The target is a DUF732 domain-containing protein from Mycobacteriaceae.

Target sequence: MAGFALGSAATAHAQTDDERFVNAVDTLGIETAATAEELPAVGHHVCDMLTAGLVGNPNPVPAVRGVVTTLAGNGMSKEQAVGLMRASSAVYCPQFARFMGR

Starting antibody Fv, numbered sequentially along each chain: VH: EVQLVESGGGLVQPGGSLRLSCAASGFNFIFVSFHWVRQAPGKGLEWVASIFVGDGSTYYADSVKGRFTISADTSKNTAYLQMNSLRAEDTAVYYCARLPNFKSPKNYNDYWGQGTLVTVSS VL: DIQMTQSPSSLSASVGDRVTITCRASQSIGNRLAWYQQKPGKAPKLLIYSASSLASGVPSRFSGSRSGTDFTLTISSLQPEDFATYYCQQRYRSAHTFGQGTKVEIK

The two are predicted to dock like this:
């Protein structure tokens, strides 16, 4: 009789990665015109830049600095760029999150 | 200064095709979206299509899916709207808009072209 | 698609009046709402983004607010140049739906 209630309970739990990212960007006060559907693509693009710069490189500093510089060139502050890079890595490429503490 | 210029509008018969262009000049942002918004005579604004330049993702209003295709050429800083199988209800002024996805609060604006008229009539 | 129900469809007001226009979203959109002004024969002009943030160069008599899925554009003291049609637009989903518009006429 109530087998579908278990399915309903399963749908009232964890956020998707995209929802987590949108909430993280909002919580950090990063001002954006990007929609909730567009913003995840920005996060993935940040991860693509980190992947290109970090994979196979023993020194992470130039890649991390390069990503921040690229993001800052898109009209955000350096602080916003660091925040966006940290949010992107935390949600979409957590293998790089340990390089974001600087 | 960012400027947007639409072109390619005109008179076309139902079932015909037109290609609109939106040439942008000024800033070159990798995290921008181009949008097409139309306004039928005496009517309100209707979103038509968007492309996110970062990964090329495209989005369409249900009224145009399968008939219209948005694209961008980043080397020319230009967006396009290919309109096929045109109907009388597609008659409108078509605006393009370019929105940066990130901006400081003090300098946040979007940019709109002047519009180009598309008339679909027998 | 997210429906944006805008009201009123038109209004008449005198210079100096406080004018309020409302928009209701059919679902939660957070603060991802913009307000536009459009004058005849012109492209829309952004007034408010993120529900309450003033776009560059927009006079401070314009303001926006949110309560849940209800959004309000306020003109604190209407000026003759504010005669226009106003639209809300949700920016939460890529189907960037607009409200139906509110025509503001000066008495």

All structures and binding effects here are computed estimates, and none has been tested experimentally.

## Variant 1: light-chain R93Y

Applied to the starting design, our first incumbent, light-chain R93Y is predicted to be binding-neutral. The arginine lies against target E37 and forms a salt bridge with it. Tyrosine keeps the packing without the charge pair, while heavy-chain L99 picks up target A33 and light-chain Y49 picks up target E31. Those additions may offset the lost bridge, and the incumbent keeps R93.

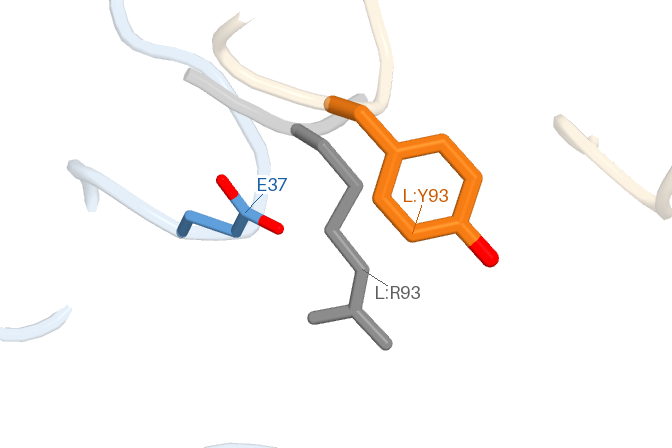
Light-chain R93Y beside target E37, with the old side chain in gray, the new one in orange and the target in blue. Only one of the repeated predictions is pictured each time, with dashes for its possible hydrogen bonds; the discussion ignores those that don't recur across predictions.

## Variant 2: light-chain R32W

Predicted binding by the light-chain R32W variant trails that of the incumbent. R32 forms a salt bridge with target D26, which a bulky, neutral indole cannot reproduce. The variant has no reliable bound model, so blaming the missing charge is an inference. R32 stays.

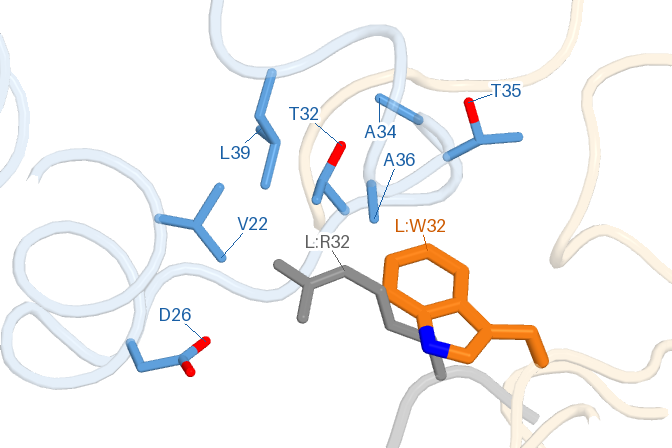
Light-chain R32W with nearby target residues, including V22, D26, A34 and L39.

## Variant 3: light-chain R93N

If the binder is given light-chain R93N, it is expected to bind worse than the incumbent. Asparagine cannot keep the salt bridge to target E37, and its own placement is uncertain. Since tyrosine is tolerated without a charge, the likelier problem is that asparagine is too short to lie along E37. The substitution is dropped.

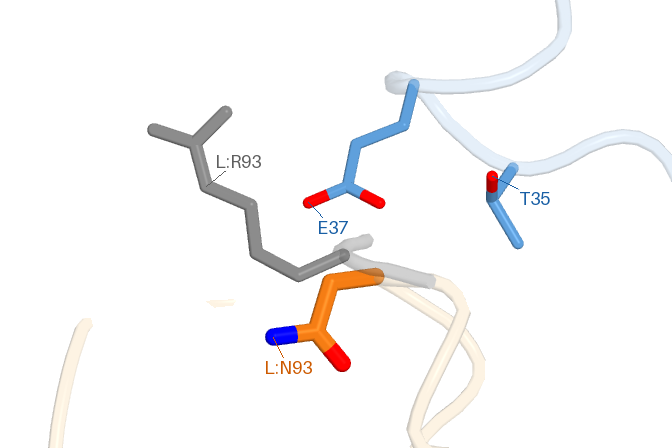
Light-chain R93N near target T35 and E37.

## Variant 4: heavy-chain I30Y and S33D

Heavy-chain I30Y with S33D is predicted to leave the binder about as potent at binding as the incumbent. Y30 retains the backbone hydrogen bond to target N74 and adds packing against it. D33, however, replaces a hydrogen bond to target E38 with a close approach of two negative charges, and heavy-chain F31 loses touch with target L71. A gain and a penalty may be cancelling, but neither substitution is tested alone, and neither is kept.

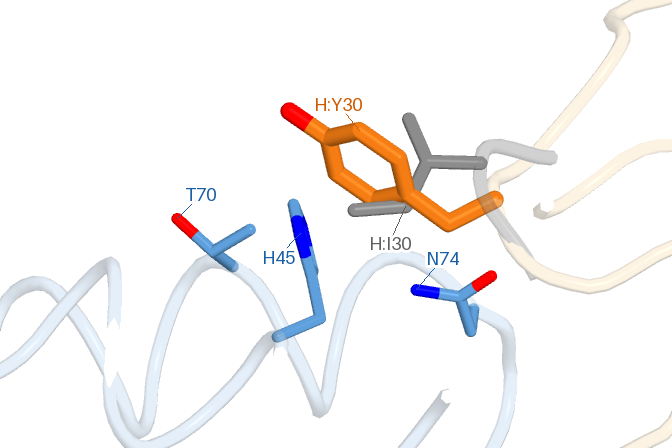
Heavy-chain I30Y with target H45, T70 and N74.

## Variant 5: heavy-chain F31N

Introduced into the incumbent, heavy-chain F31N produces a predicted loss in binding. This CDR-H1 phenylalanine rests against target V42, H45, L71 and N74, with a backbone hydrogen bond to N74. The new contacts cannot be read with confidence, but a small polar amide is probably a poor cover for that partly hydrophobic surface. F31 remains.

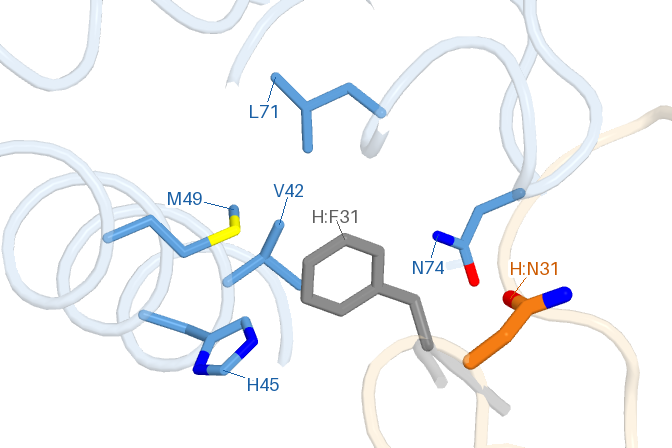
Heavy-chain F31N among target V42, H45, M49, L71 and N74.

## Variant 6: light-chain R91I and Y92T

Applied together to the incumbent, light-chain R91I and Y92T are predicted to disfavor binding. R91 only grazes target A33, T35 and A36, whereas Y92 packs against A36 and shares a main-chain hydrogen bond with it. Two beta-branched residues might distort this stretch of CDR-L3, though no dependable structure shows that, and either could be responsible. Both are discarded.

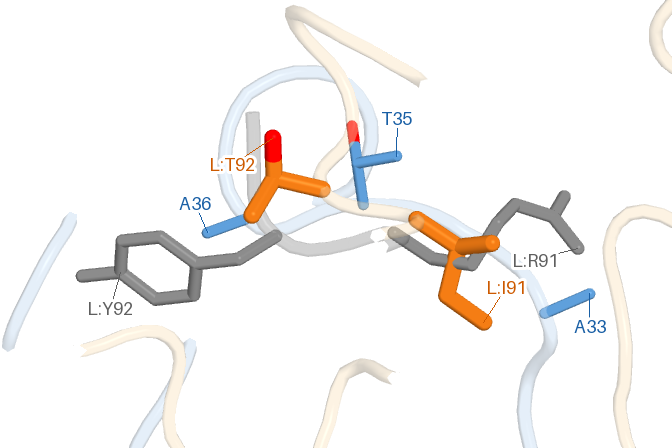
Light-chain R91I and Y92T laid onto the earlier design's pose, with target A33, T35 and A36.

## Variant 7: heavy-chain N101L

Computed binding by the heavy-chain N101L variant surpasses that of the incumbent. At this CDR-H3 position, both residues make backbone hydrogen bonds to target T32 and A33 and touch A34. Elsewhere, light-chain Y49 gains contact with target E31, while heavy-chain S33 loses its hydrogen bond to target E38.

These shifts do not clearly explain the gain. Because the backbone handles the hydrogen bonding, a nonpolar side chain may simply be cheaper to bury than an amide. L101 is carried forward.

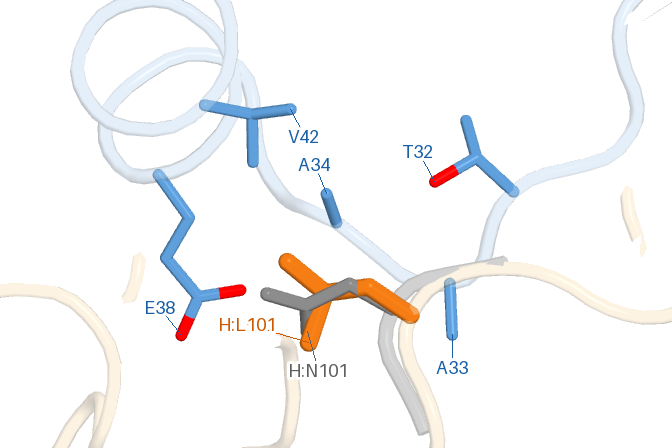
Heavy-chain N101L with target T32, A33, A34, E38 and V42.

## Variant 8: heavy-chain F29Y

Given heavy-chain F29Y, the binder is expected to bind better than the incumbent. Either ring sits against target N74, and the only added contact is between heavy-chain L101 and target E38. The hydroxyl may suit the polar surroundings of N74, although it makes no modeled hydrogen bond to the target. Y29 joins the incumbent.

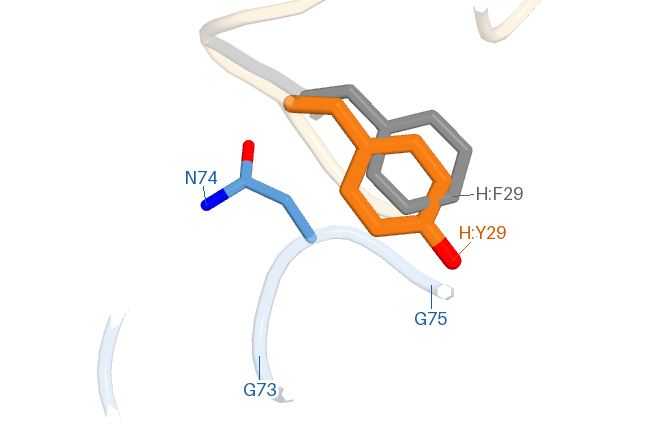
Heavy-chain F29Y beside target G73, N74 and G75.

## Variant 9: light-chain S94R

Light-chain S94R is predicted to render the binder less potent at binding than the incumbent. The serine hydroxyl hydrogen-bonds to target T35 and E37. Arginine keeps the backbone bond to E37 and lies against E37 and E38, but forms no salt bridge with either. Heavy-chain F52 and L101 also lose contact with target E38. A well-placed hydroxyl seems worth more here than a nearby positive charge, and S94 stays.

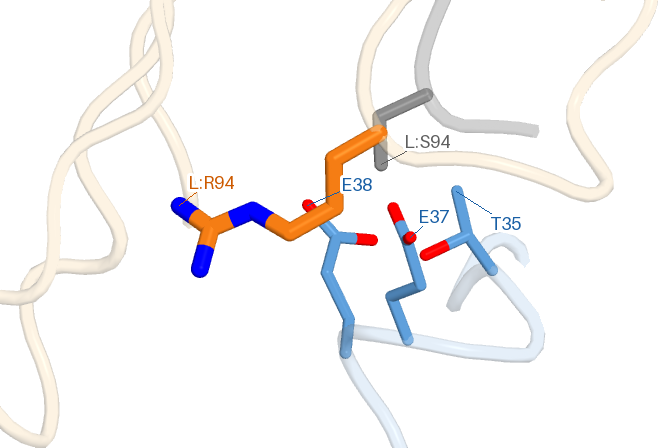
Light-chain S94R with target T35, E37 and E38.

## Variant 10: heavy-chain K103R

Introduced into the incumbent, heavy-chain K103R produces essentially no net change in predicted binding. Lysine and arginine both hydrogen-bond to target Q80 through the backbone. With charge and contact preserved, there is apparently little to distinguish them, and the incumbent is unchanged.

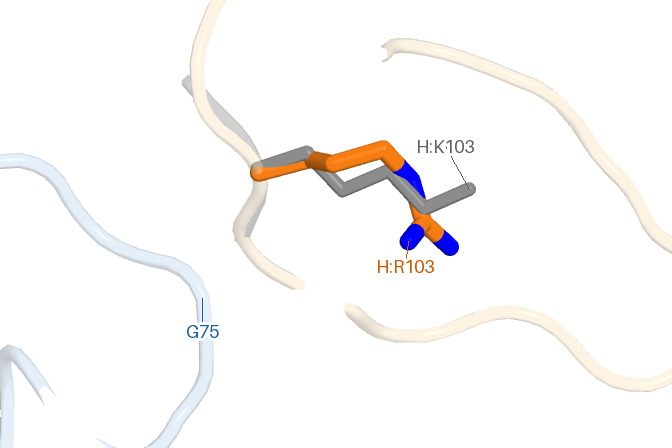
Heavy-chain K103R near target G75.

## Variant 11: heavy-chain Y59I and L101N

Applied to the incumbent, heavy-chain Y59I plus L101N strongly disfavors binding in the predictions. Y59 only brushes target E37, while L101 bonds through its backbone to target T32 and A33 and packs against A34 and E38. No trustworthy bound arrangement emerges for the pair. Variant 7 suggests that returning to asparagine accounts for some of the loss, but Y59I may contribute too. Neither is retained.

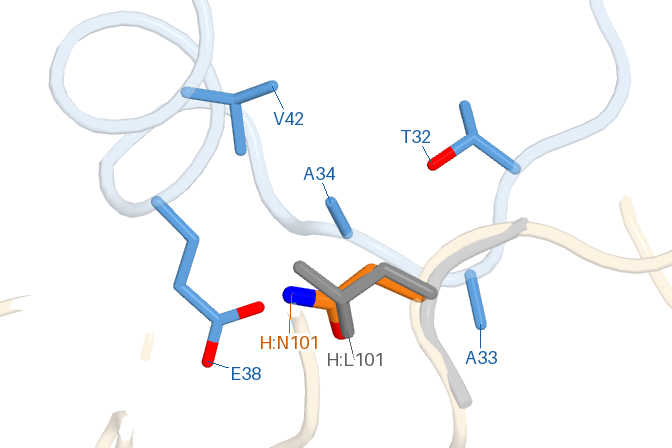
Heavy-chain L101N with target T32, A33, A34, E38 and V42.

## Variant 12: heavy-chain D55Y and F102Y

Predicted binding by the variant with heavy-chain D55Y and F102Y falls far behind that of the incumbent. D55 touches target A41, and F102 nestles in a largely hydrophobic patch of target I30, T32, V42, M76 and L84. Burying a hydroxyl there could be costly, or a ring at heavy-chain position 55 could crowd the target helix. The variant's placement is unresolved and the two effects cannot be separated, so the cause remains open. Both substitutions are dropped.

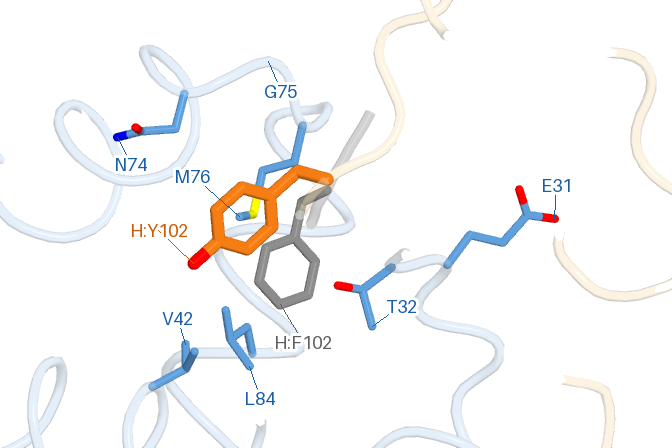
Heavy-chain F102Y among target residues including T32, V42, M76 and L84.

## Variant 13: heavy-chain K103Q and S104D

If the binder is given heavy-chain K103Q and S104D, it is expected to bind better than the incumbent. Position 103 keeps its backbone hydrogen bond to target Q80, and position 104 keeps its main-chain pairing with target G75, so the contacts offer no explanation. The pair makes CDR-H3 less positive, which might suit a binding site with several acidic residues. Both are carried forward, with the credit shared.

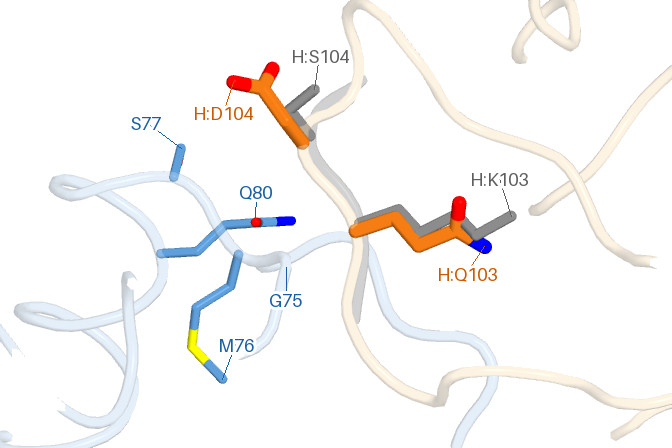
Heavy-chain K103Q and S104D with target G75, M76, S77 and Q80.

## Variant 14: light-chain S94T

Light-chain S94T is predicted to make the binder roughly as potent at binding as the incumbent. Threonine preserves the hydroxyl's hydrogen bonds to target T35 and E37, along with the backbone bond to E37, though light-chain S50 loses a hydrogen bond to target E31. Set beside S94R, this suggests that the small hydroxyl-bearing side chain is what matters. The incumbent keeps serine.

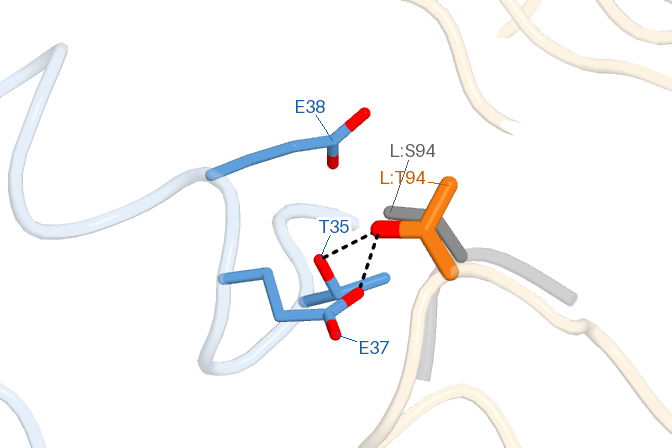
Light-chain S94T with target T35, E37 and E38.

## Variant 15: heavy-chain G54L

Introduced into the incumbent, heavy-chain G54L produces a predicted gain in binding. The CDR-H2 glycine has no consistent contact with the target, whereas leucine reaches A41, V42 and H45 on one face of a target helix. Heavy-chain F31 also gains packing against target N74. Covering unused, largely nonpolar surface is the likely benefit, and L54 is kept.

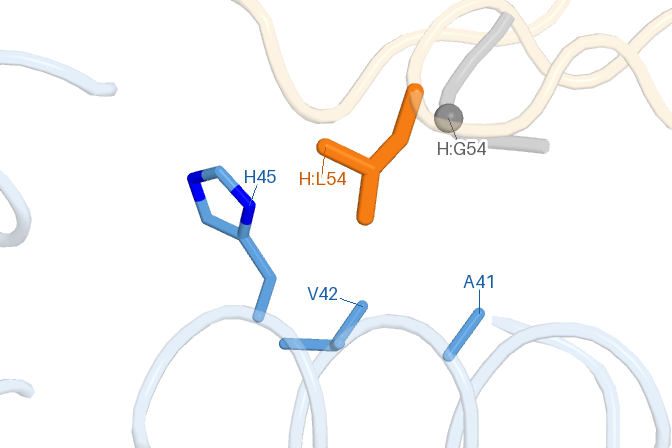
Heavy-chain G54L beside target A41, V42 and H45.

## Variant 16: heavy-chain L54F and L101M

Applied to the incumbent, heavy-chain L54F and L101M together disfavor modeled binding. M101 reproduces leucine's contacts, while F54 holds target A41 and H45 but loses V42. Heavy-chain F52 also loses target V42 and heavy-chain F31 loses target L71, although heavy-chain S33 regains its hydrogen bond to target E38. The larger ring may be unsettling its neighbors, but methionine cannot be cleared. Both leucines stay.

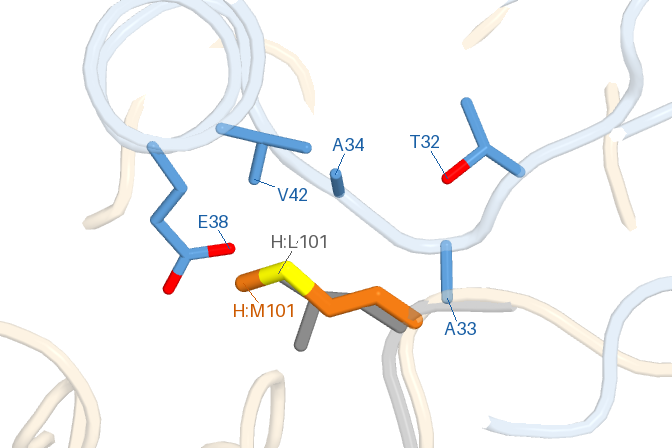
Heavy-chain L101M with target T32, A33, A34, E38 and V42.

## Variant 17: heavy-chain Y29S and F52L

Computed binding by the variant with heavy-chain Y29S and F52L resembles that of the incumbent. S29 trades packing against target N74 and G75 for a hydrogen bond to N74, and L52 keeps target E38 but gives up V42. Heavy-chain I30 loses its backbone bond to target N74, while heavy-chain L101 and P105 part from target E38 and E31, respectively. The new hydrogen bond may compensate, but the contacts do not fully explain the tie. Neither substitution is adopted.

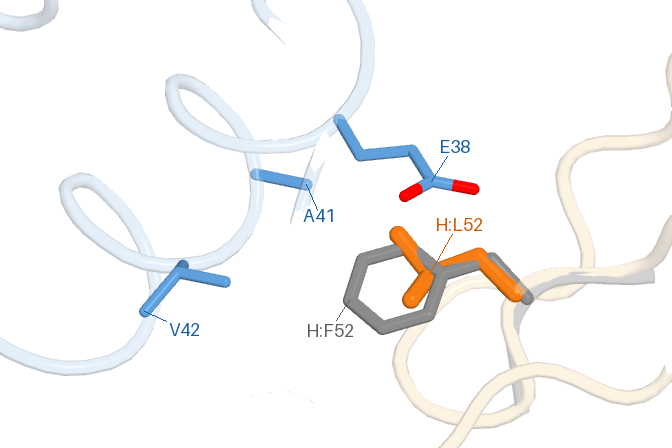
Heavy-chain F52L near target E38, A41 and V42.

## Variant 18: heavy-chain P100I and Y108W

Heavy-chain P100I with Y108W is predicted to render the binder more potent at binding than the incumbent. Position 100 only skims target A33 with either residue. Y108 is similarly marginal, whereas W108 lies against target E31 and T32.

Packing also appears between heavy-chain I30 and target N74, heavy-chain L101 and target A33, and light-chain S50 and target E31. In exchange, heavy-chain F31, L54 and L101 lose target N74, V42 and E38, respectively. The broader indole is a plausible source of the gain, but removing proline could also let CDR-H3 settle differently. Both are kept.

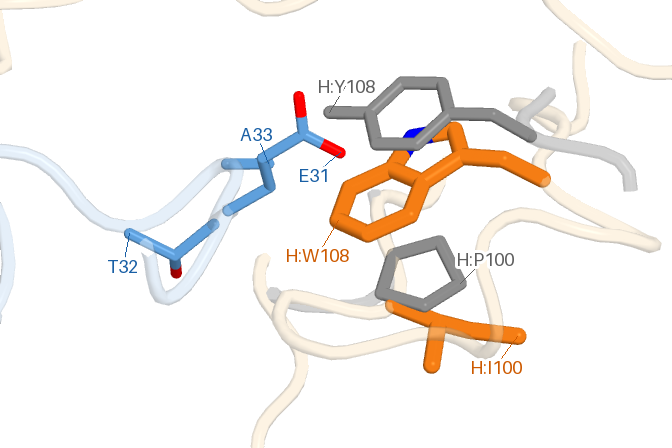
Heavy-chain P100I and Y108W with target E31, T32 and A33.

## The resulting design

Variant 18 is the best design overall and is predicted to bind far better than the start. It carries heavy-chain F29Y, G54L, P100I, N101L, K103Q, S104D and Y108W, with the light chain unchanged.

Final sequence: VH: EVQLVESGGGLVQPGGSLRLSCAASGFNYIFVSFHWVRQAPGKGLEWVASIFVLDGSTYYADSVKGRFTISADTSKNTAYLQMNSLRAEDTAVYYCARLILFQDPKNWNDYWGQGTLVTVSS VL: DIQMTQSPSSLSASVGDRVTITCRASQSIGNRLAWYQQKPGKAPKLLIYSASSLASGVPSRFSGSRSGTDFTLTISSLQPEDFATYYCQQRYRSAHTFGQGTKVEIK

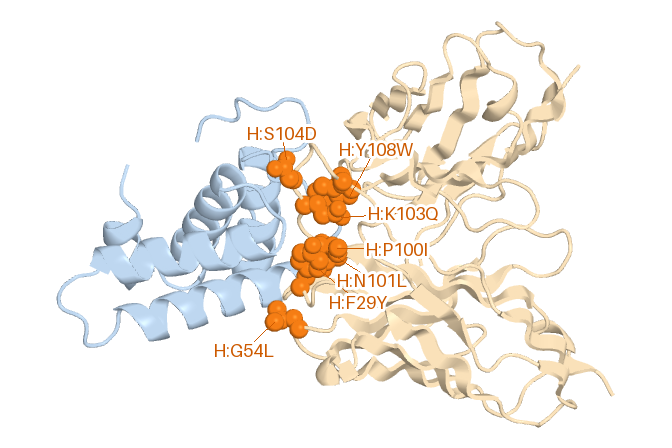
The final complex, with the target in pale blue, the binder in pale orange and the side chains that differ from the start as orange spheres.

## What this target wants

From the heavy chain, the predictions favor hydrophobic coverage: F31 over target V42, H45, L71 and M76, F102 in the patch around target M76 and L84, L54 against the helix at target A41, and L101 beside target A33 and A34. They also favor heavy-chain tyrosine over phenylalanine at 29, I100 paired with W108, and Q103 paired with D104. The backbone hydrogen bonds from CDR-H3 to target T32, A33, G75 and Q80 look worth preserving.

From the light chain, they favor arginine at 32 facing target D26, a small hydroxyl at 94 for target T35 and E37, a large side chain such as arginine or tyrosine at 93, and the original R91 and Y92 pair.

The predictions argue against asparagine at heavy-chain 31 or 101 or light-chain 93, tryptophan at light-chain 32, and arginine at light-chain 94. Heavy-chain D55Y with F102Y and L54F with L101M are also disfavored, though that evidence applies only to the pairs.